# Shaping a minibinder for CheD

Our target is the probable chemoreceptor glutamine deamidase CheD, from bacteria.

Target sequence: MASLIIGIGDCKLSSDPADVLVTHALGSCIAILIHDPVARVAGLLHYMLPESSLDLDRAARNPFLYADTGIPLLFQNAYDLGAIKSRMVVMAVGGAHMLDVNDTFHIGQRNHQAMRRIFHRAGVQVQKEEIGGKASRTVRIDVGSGRVQLRVSGEPECEMSASSRRKGFSHALQHPDWE

Starting binder: SDDEVYLEALRQGIEFFREYFDLFKKKNPGKDNTPLTPDQLFKVVKAVRHHFRNYIREVLNDRR

Predicted structure:
């Protein structure tokens, strides 16, 4: 029914099966998409930078700009809607090497490394990644079905598959509320 | 509306400008008033312009 647009440094969740969550033009930024098929909760986070230590005042005003503050908050907001960590289907999109100033800064790569470190520490398996390359991406998730559709600039839209989810969740870690 | 798309593209451009400006400032960790070089500023402006165009194109294509 409604398309909910997520901009840079933004995060939205929905339990309405008629909703679609969408974010556009992912360059070096990364979108994290989550779905709990039992609680019927979806979420989409679009973060720009890998770590809040880069600017603590900015992170305090908007934690969704940074992977290390935004990813835990996305999951906590999902839990508040009834999602459960072990049921989450998680996908990641973006981290491209565009015309950013990245011969010096490597922002897309750093965003991807931060995400992997955070999810590894939390024991979260990412079922599918569409990361890297040189093209911008647009991604959407259907809240009801959990279907994720990806458009790489200049190419037709396709569905992202969560095939690695069948291997299951495989570790025991410390149990902070989001981890 | 198309106007809302353009305004959001500008908001995102400001976020990218701040990101790149700050990254160059940290690479040159001198005194507080050391400006970016013209070459550094041009690289920031070019990156922001490319994102602005890409964002508008993708959102308007998605609405059609």
């Amino acid at each position: 029914m409604a398309s909910l647009i997520i901009g840079i440094g933004d995060c939205k969740l929905s339990s309405d099966p008629a909703d679609v969550l969408v974010t556009h033009a992912l360059g070096s930024c990364i979108a994290i998409l989550i779905h709990d098929p039992v609680a019927r909760v979806a979420g989409l986070l679009h973060y720009m930078l890998p770590e809040s230590s880069l600017d603590l005042d900015r992170a305090a005003r908007n934690p969704f700009l940074y992977a290390d503050t935004g990813i835990p908050l996305l999951f906590q907001n999902a839990y508040d809607l009834g999602a459960i960590k072990s049921r989450m289907v998680v996908m990641a999109v973006g981290g491209a090497h565009m015309l950013d100033v990245n011969d010096t800064f490597h922002i897309g790569q750093r965003n991807h490394q931060a995400m992997r470190r955070i999810f590894h520490r939390a024991g979260v398996q990412v079922q599918k990644e569409e990361i890297g390359g040189k093209a911008s991406r647009t991604v959407r998730i259907d809240v009801g079905s959990g279907r994720v559709q990806l458009r790489v600039s200049g190419e037709p839209e396709c569905e992202m598959s969560a095939s690695s989810r069948r291997k299951g969740f495989s570790h025991a870690l410390q149990h902070p509320d989001w981890e | 509306s198309d106007d809302e798309v353009y305004l959001e593209a500008l908001r995102q451009g400001i976020e990218f400008f701040r990101e790149y400006f700050d990254l160059f400032k940290k690479k040159n960790p001198g005194k507080d008033n050391t400006p970016l070089t013209p070459d550094q500023l041009f690289k920031v402006v070019k990156a922001v312009r490319h994102h602005f165009r890409n964002y508008i194109r993708e959102v308007l294509n998605d609405r059609r």

All structures and effects on binding here are computed, and none has been tested experimentally.

## The first helix and its neighbors

With glutamine in place of the binder's Glu15, the modeled complex seems more tightly bound. The glutamate forms a salt bridge with target Arg58; glutamine instead rests against target Leu65. Arg58 now pairs with binder Asp22, which may compensate. This candidate becomes our reference, the design we build on.

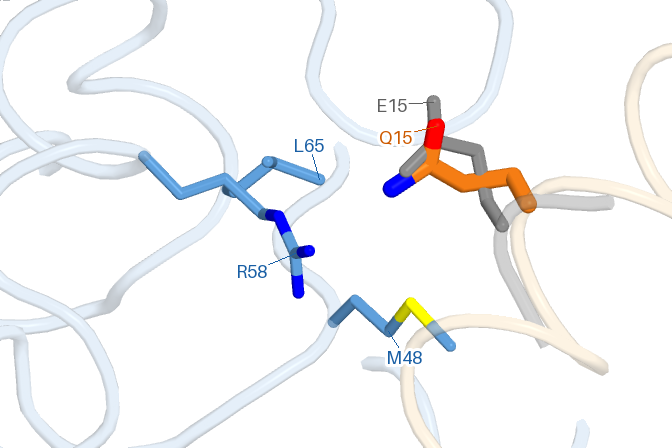
Glutamine (orange) in place of Glu15 (gray), with target Met48, Arg58 and Leu65 in blue. Only one of the repeated predictions is pictured each time, with dashes for its possible hydrogen bonds; some don't hold up in repeat predictions, and the text doesn't count them.

Consider methionine in place of Phe24, tryptophan in place of Val44 and asparagine in place of Asp62. Predicted affinity falls sharply. In the reference, Phe24 lies against target Thr104 and Phe105, and Asp62 pairs with target Arg140. The candidate cannot be placed reliably, so its contacts are unknown.

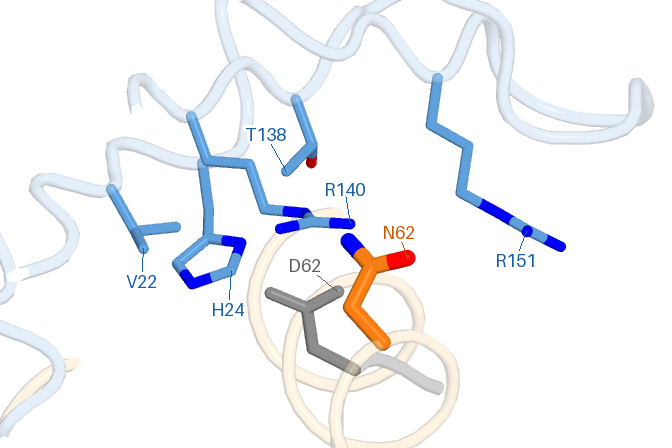
Asparagine in place of Asp62, with target His24 and Arg140.

Next come histidine in place of Phe24, glycine in place of Lys26, aspartate in place of Lys43 and valine in place of Tyr55. The predicted verdict: a badly impaired binder. No dependable structure emerges, but Lys43 normally touches target Asp100, which might repel an aspartate.

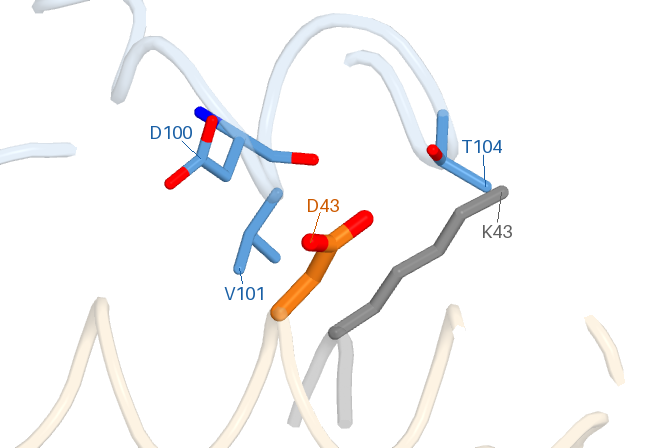
Aspartate in place of Lys43, with target Asp100, Val101 and Thr104.

## Along the second helix

With arginine in place of Lys46, the modeled complex seems about as tightly bound. Either positive side chain forms a salt bridge with target Asp100, which probably explains the tie. Lysine stays.

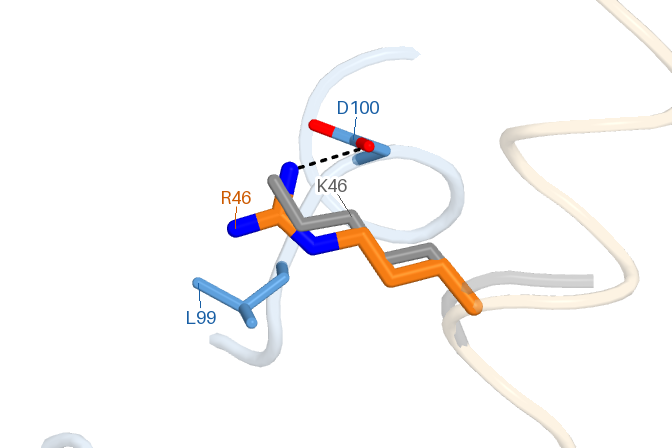
Arginine in place of Lys46, with target Leu99 and Asp100.

Take tyrosine in place of Arg11, glutamine in place of Arg18, threonine in place of Glu58 and asparagine in place of Asp62. Expected affinity is much lower, and the binder's placement is uncertain. Glu58 hydrogen-bonds to the target's Ser136, Thr138 and Ala25 backbone, a network threonine may be too short to reach.

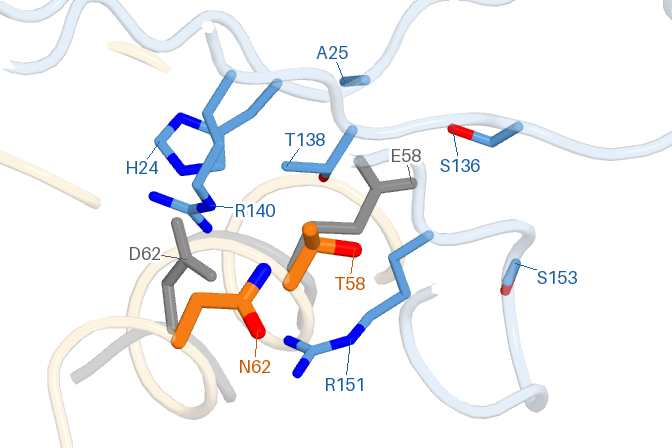
Threonine in place of Glu58 and asparagine in place of Asp62, overlaid on the reference pose, with target Thr138 and Arg140.

Now we have tyrosine in place of Lys43, aspartate in place of Tyr55 and glutamate in place of Asp62. The prediction is a far weaker binder, with no trustworthy arrangement. Tyr55 covers target His24 and Ala25, a surface that a small, charged aspartate may suit poorly.

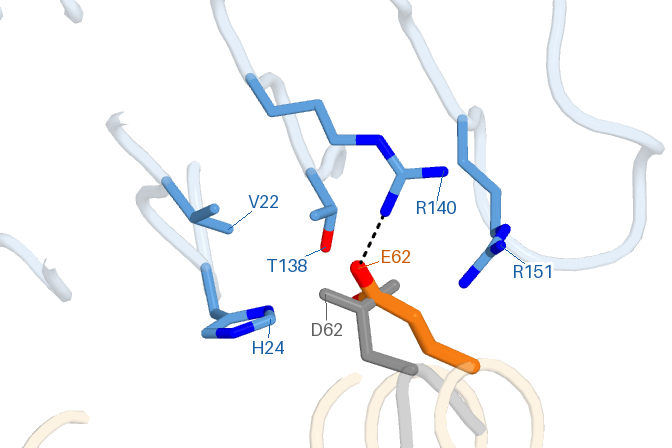
Glutamate in place of Asp62, with target His24 and Arg140.

With leucine in place of Phe16, lysine in place of Glu58 and leucine in place of Val59, the modeled complex seems far looser. Its geometry is unresolved, but lysine cannot accept hydrogen bonds as Glu58 can, and the leucines may disturb packing on target Met48 and His24.

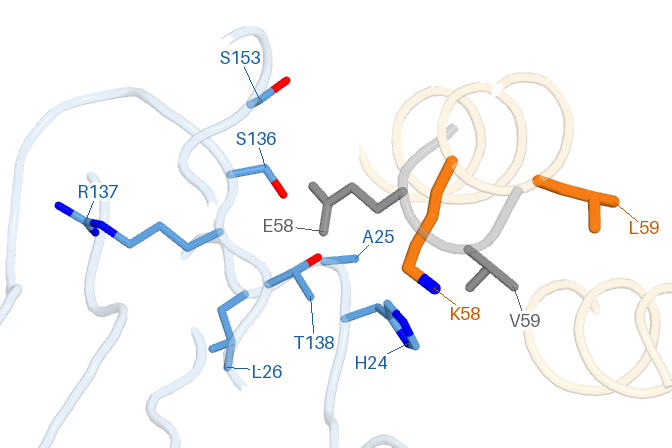
Lysine in place of Glu58 and leucine in place of Val59, overlaid on the reference pose, with target His24 and Thr138.

## Around the aromatic side chains

Consider phenylalanine in place of Tyr20, arginine in place of Phe24, isoleucine in place of Val44 and glutamate in place of Asn61. Computed affinity drops steeply. Without its hydroxyl, residue 20 loses a hydrogen bond to target Ser28. Arg24 only grazes target Phe105, although Ile44 now reaches it. A charge probably suits this greasy patch poorly.

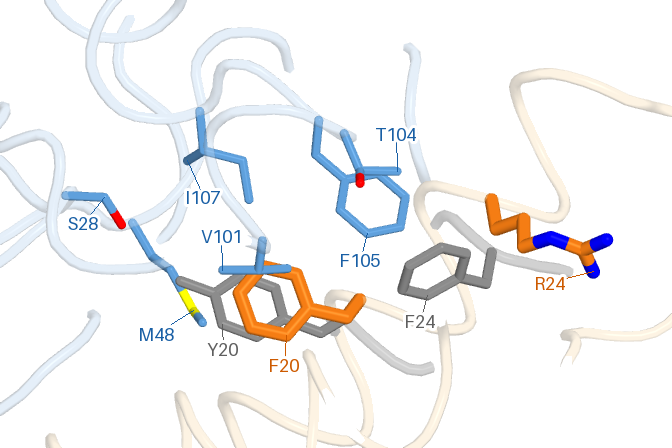
Phenylalanine in place of Tyr20 and arginine in place of Phe24, with target Ser28 and Phe105.

Next are histidine in place of Asp22, glycine in place of Pro29, phenylalanine in place of His51 and alanine in place of Val59. The predicted verdict: an improved binder. Asp22 sits near the like-charged target Asp55, whereas histidine hydrogen-bonds to it, plausibly relieving repulsion. Phe51 keeps the packing on target Ile8 and Ala25, Ala59 still meets target His24, and residue 29 has no lasting target contact. We cannot separate their effects, and all four enter the reference.

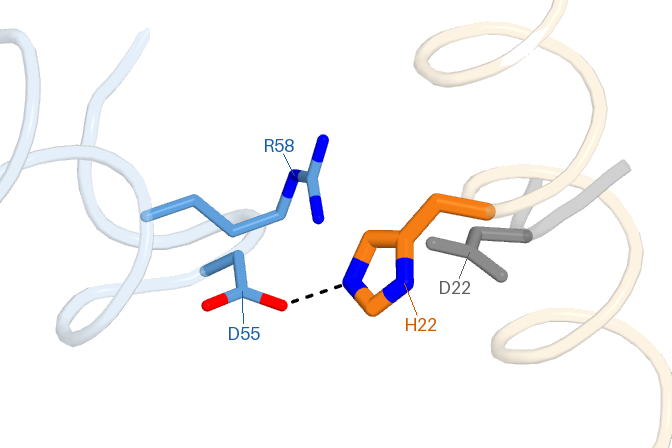
Histidine in place of Asp22, with target Asp55 and Arg58.

With isoleucine in place of Phe24, the modeled complex seems more loosely bound. Isoleucine still touches target Phe105 but loses target Thr104, as does binder Lys27. Being hydrophobic is apparently not enough here; the ring's reach and flat shape may matter.

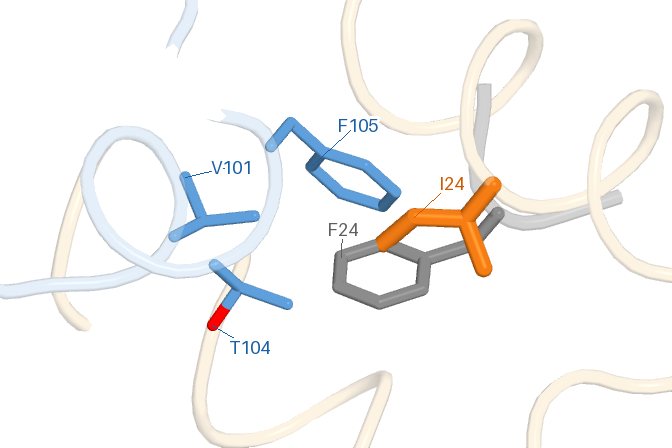
Isoleucine in place of Phe24, with target Thr104 and Phe105.

Take phenylalanine in place of Tyr20, valine in place of Phe24, arginine in place of Glu58 and tyrosine in place of Asp62. Predicted affinity is greatly lowered, and no reliable pose appears. Both helices may suffer, since the hydroxyl that bonds to target Ser28, the ring against target Phe105 and the acids facing target Thr138 and Arg140 all disappear.

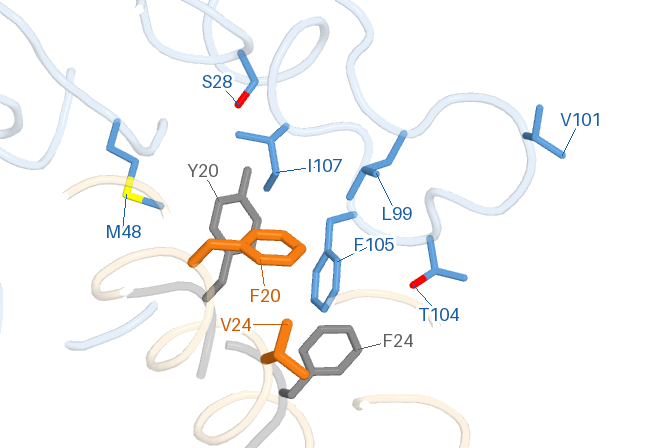
Phenylalanine in place of Tyr20 and valine in place of Phe24, with target Ser28 and Phe105.

Now come arginine in place of Lys43, tyrosine in place of Phe51 and glutamate in place of Ala59. The computed verdict: a severely impaired binder. We cannot trust its placement, but larger, more polar groups may fit badly where Phe51 meets target Ile8 and Ala59 meets target His24.

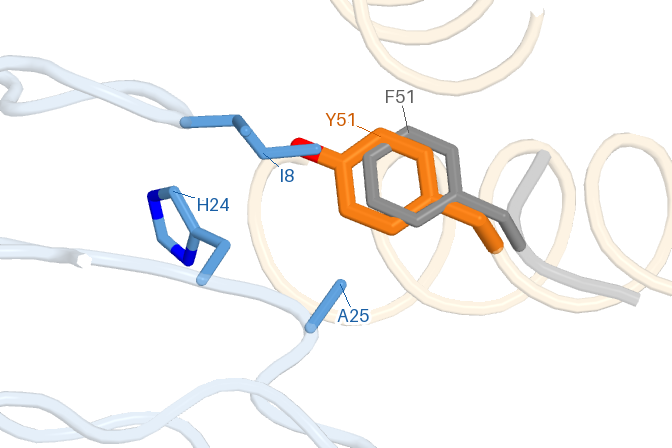
Tyrosine in place of Phe51, with target Ile8, His24 and Ala25.

With methionine in place of Gln12, asparagine in place of Lys43 and tryptophan in place of Glu58, the predicted complex seems much more loosely bound. The new contacts are uncertain, though a bulky indole is unlikely to reproduce glutamate's hydrogen bonds to target Ser136 and Thr138.

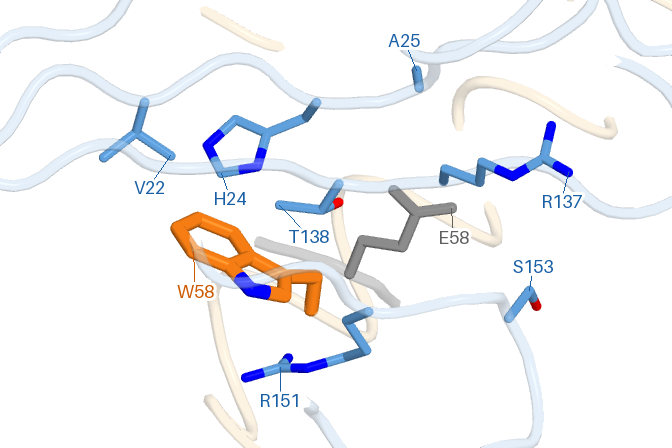
Tryptophan in place of Glu58, with target Ala25 and Thr138.

Consider arginine in place of both Tyr20 and Lys43, and valine in place of Phe51. Expected affinity plunges, leaving no convincing structure. Lost aromatic packing is one possible cause: Tyr20 nestles among target Met48, Val101, Phe105 and Ile107, while Phe51 covers target Ile8 and Ala25.

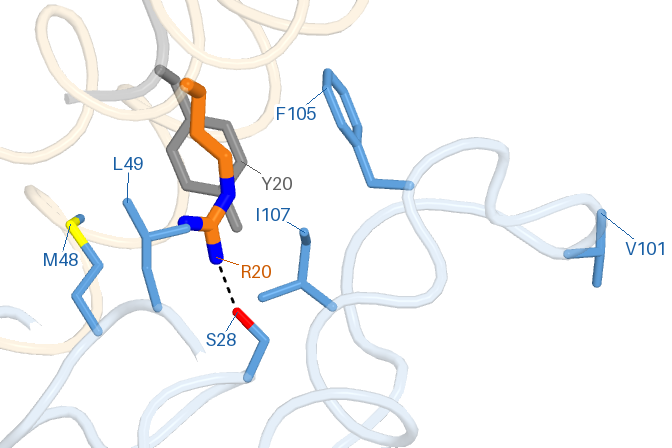
Arginine in place of Tyr20, with target Met48, Val101 and Ile107.

Here are phenylalanine in place of Leu23, tyrosine in place of Asn54, threonine in place of Tyr55 and glutamine in place of Asp62. The prediction is a much poorer binder, without a settled position. A ring might crowd Leu23's site against target Leu49 and Phe105, while threonine might cover less of target His24.

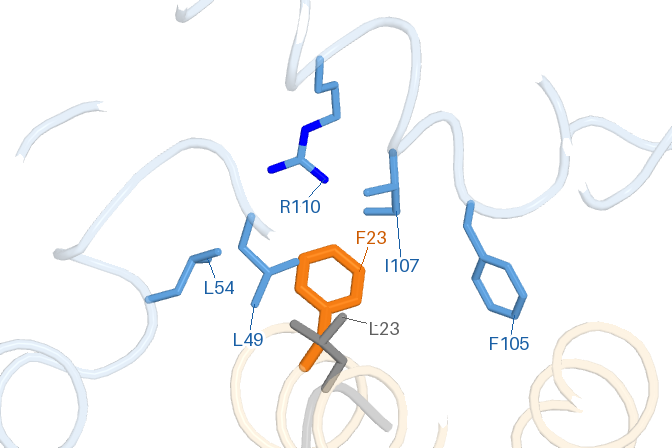
Phenylalanine in place of Leu23, with target Leu49 and Phe105.

## Facing the target's Met48, Arg151 and Asp100

With methionine in place of Phe16, alanine in place of Glu19 and glutamate in place of Asn61, the modeled complex seems more tightly bound. Asn61 has no stable target partner, but glutamate forms a salt bridge with target Arg151. Met16 and Ala19 both keep contact with target Met48, though Glu19's bridge to target Arg58 goes. Binder Gln15 gains hydrogen bonds to the target's Asn62 and Ile8 backbone. The gains may outweigh the losses, and all three replacements join the reference.

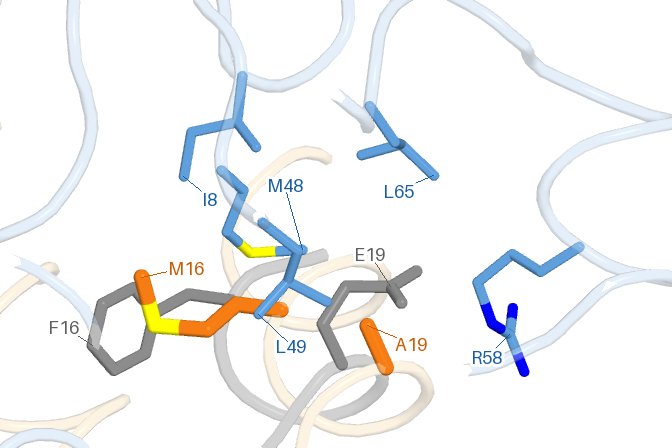
Alanine in place of Glu19 and methionine in place of Phe16, with target Met48 and Arg58.

Take arginine in place of Gln12, glycine in place of Ala19, leucine in place of Tyr20 and aspartate in place of Glu58. Predicted affinity is far lower, despite a new salt bridge from Arg12 to target Asp10. Leu20 loses the target's Met48, Asn102 and Ile107, and Gly19 scarcely reaches Met48. Asp58 keeps the hydrogen bond to target Thr138 but not those to Ala25 and Ser136, suggesting that length matters even when charge is preserved.

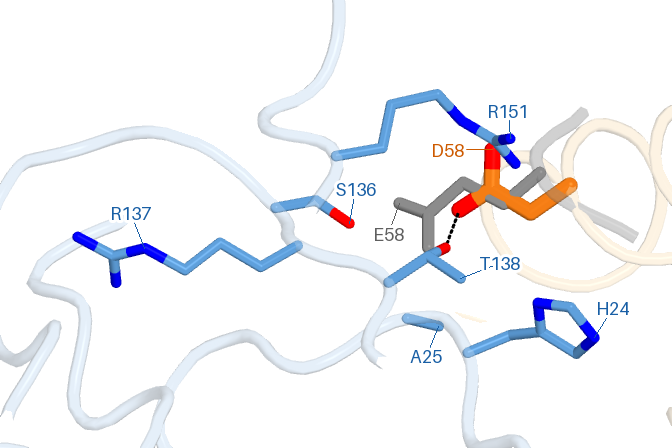
Aspartate in place of Glu58, with target Ala25, Ser136 and Thr138.

Now we have isoleucine in place of Val5, arginine in place of Lys46 and serine in place of Asp62. The predicted verdict: a roughly equivalent binder, so the reference stands. Residue 5 makes no consistent target contact, and Arg46 still meets target Leu99 and Asp100. Ser62 gives up the salt bridge to target Arg140, which therefore looks dispensable in this combination.

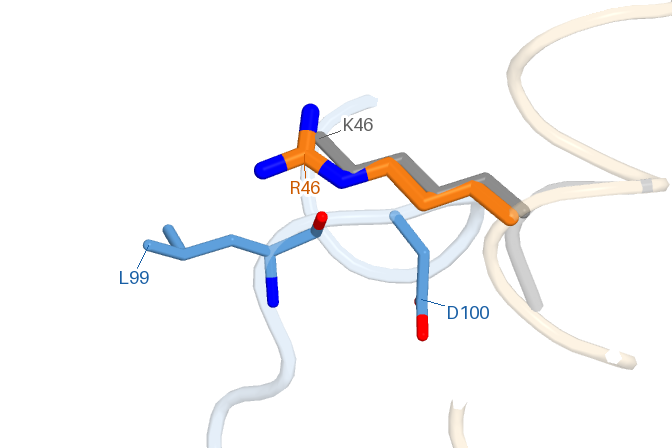
Arginine in place of Lys46, with target Leu99 and Asp100.

## The whole interface

The best design carries Gln15, Met16, Ala19, His22, Gly29, Phe51, Ala59 and Glu61, and is predicted to bind far better than the starting binder.

Final binder: SDDEVYLEALRQGIQMFRAYFHLFKKKNGGKDNTPLTPDQLFKVVKAVRHFFRNYIREALEDRR

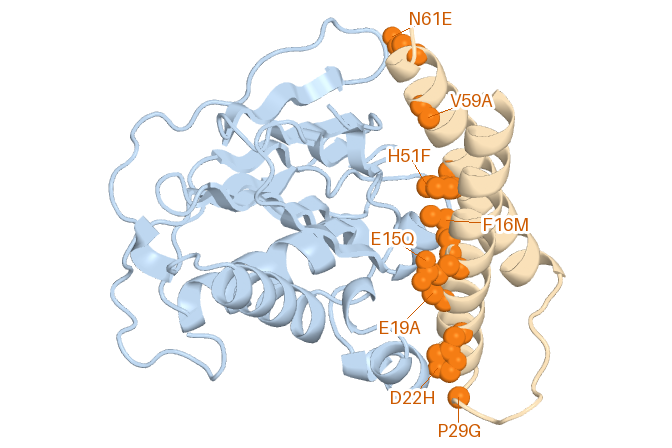
The final complex, with the target pale blue, the binder pale orange and side chains changed from the start as orange spheres.

So what does CheD want? On the binder's first helix, the predictions favor aromatic Tyr20 and Phe24 against the target's hydrophobic patch around Val101 and Phe105, a neutral glutamine at 15, and a hydrogen-bonding histidine at 22 beside target Asp55.

On the second helix, they favor Phe51 and Tyr55 over target Ala25, a full-length Glu58 reaching target Ser136 and Thr138, and Glu61 opposite target Arg151. Either lysine or arginine serves at 46, and a small alanine suffices at 59.

They discourage giving up the rings at binder positions 20, 24 and 55, or shortening, enlarging or reversing the charge of Glu58. Only positions 15, 24 and 46 are changed alone, so the other preferences remain inferences from replacements made together.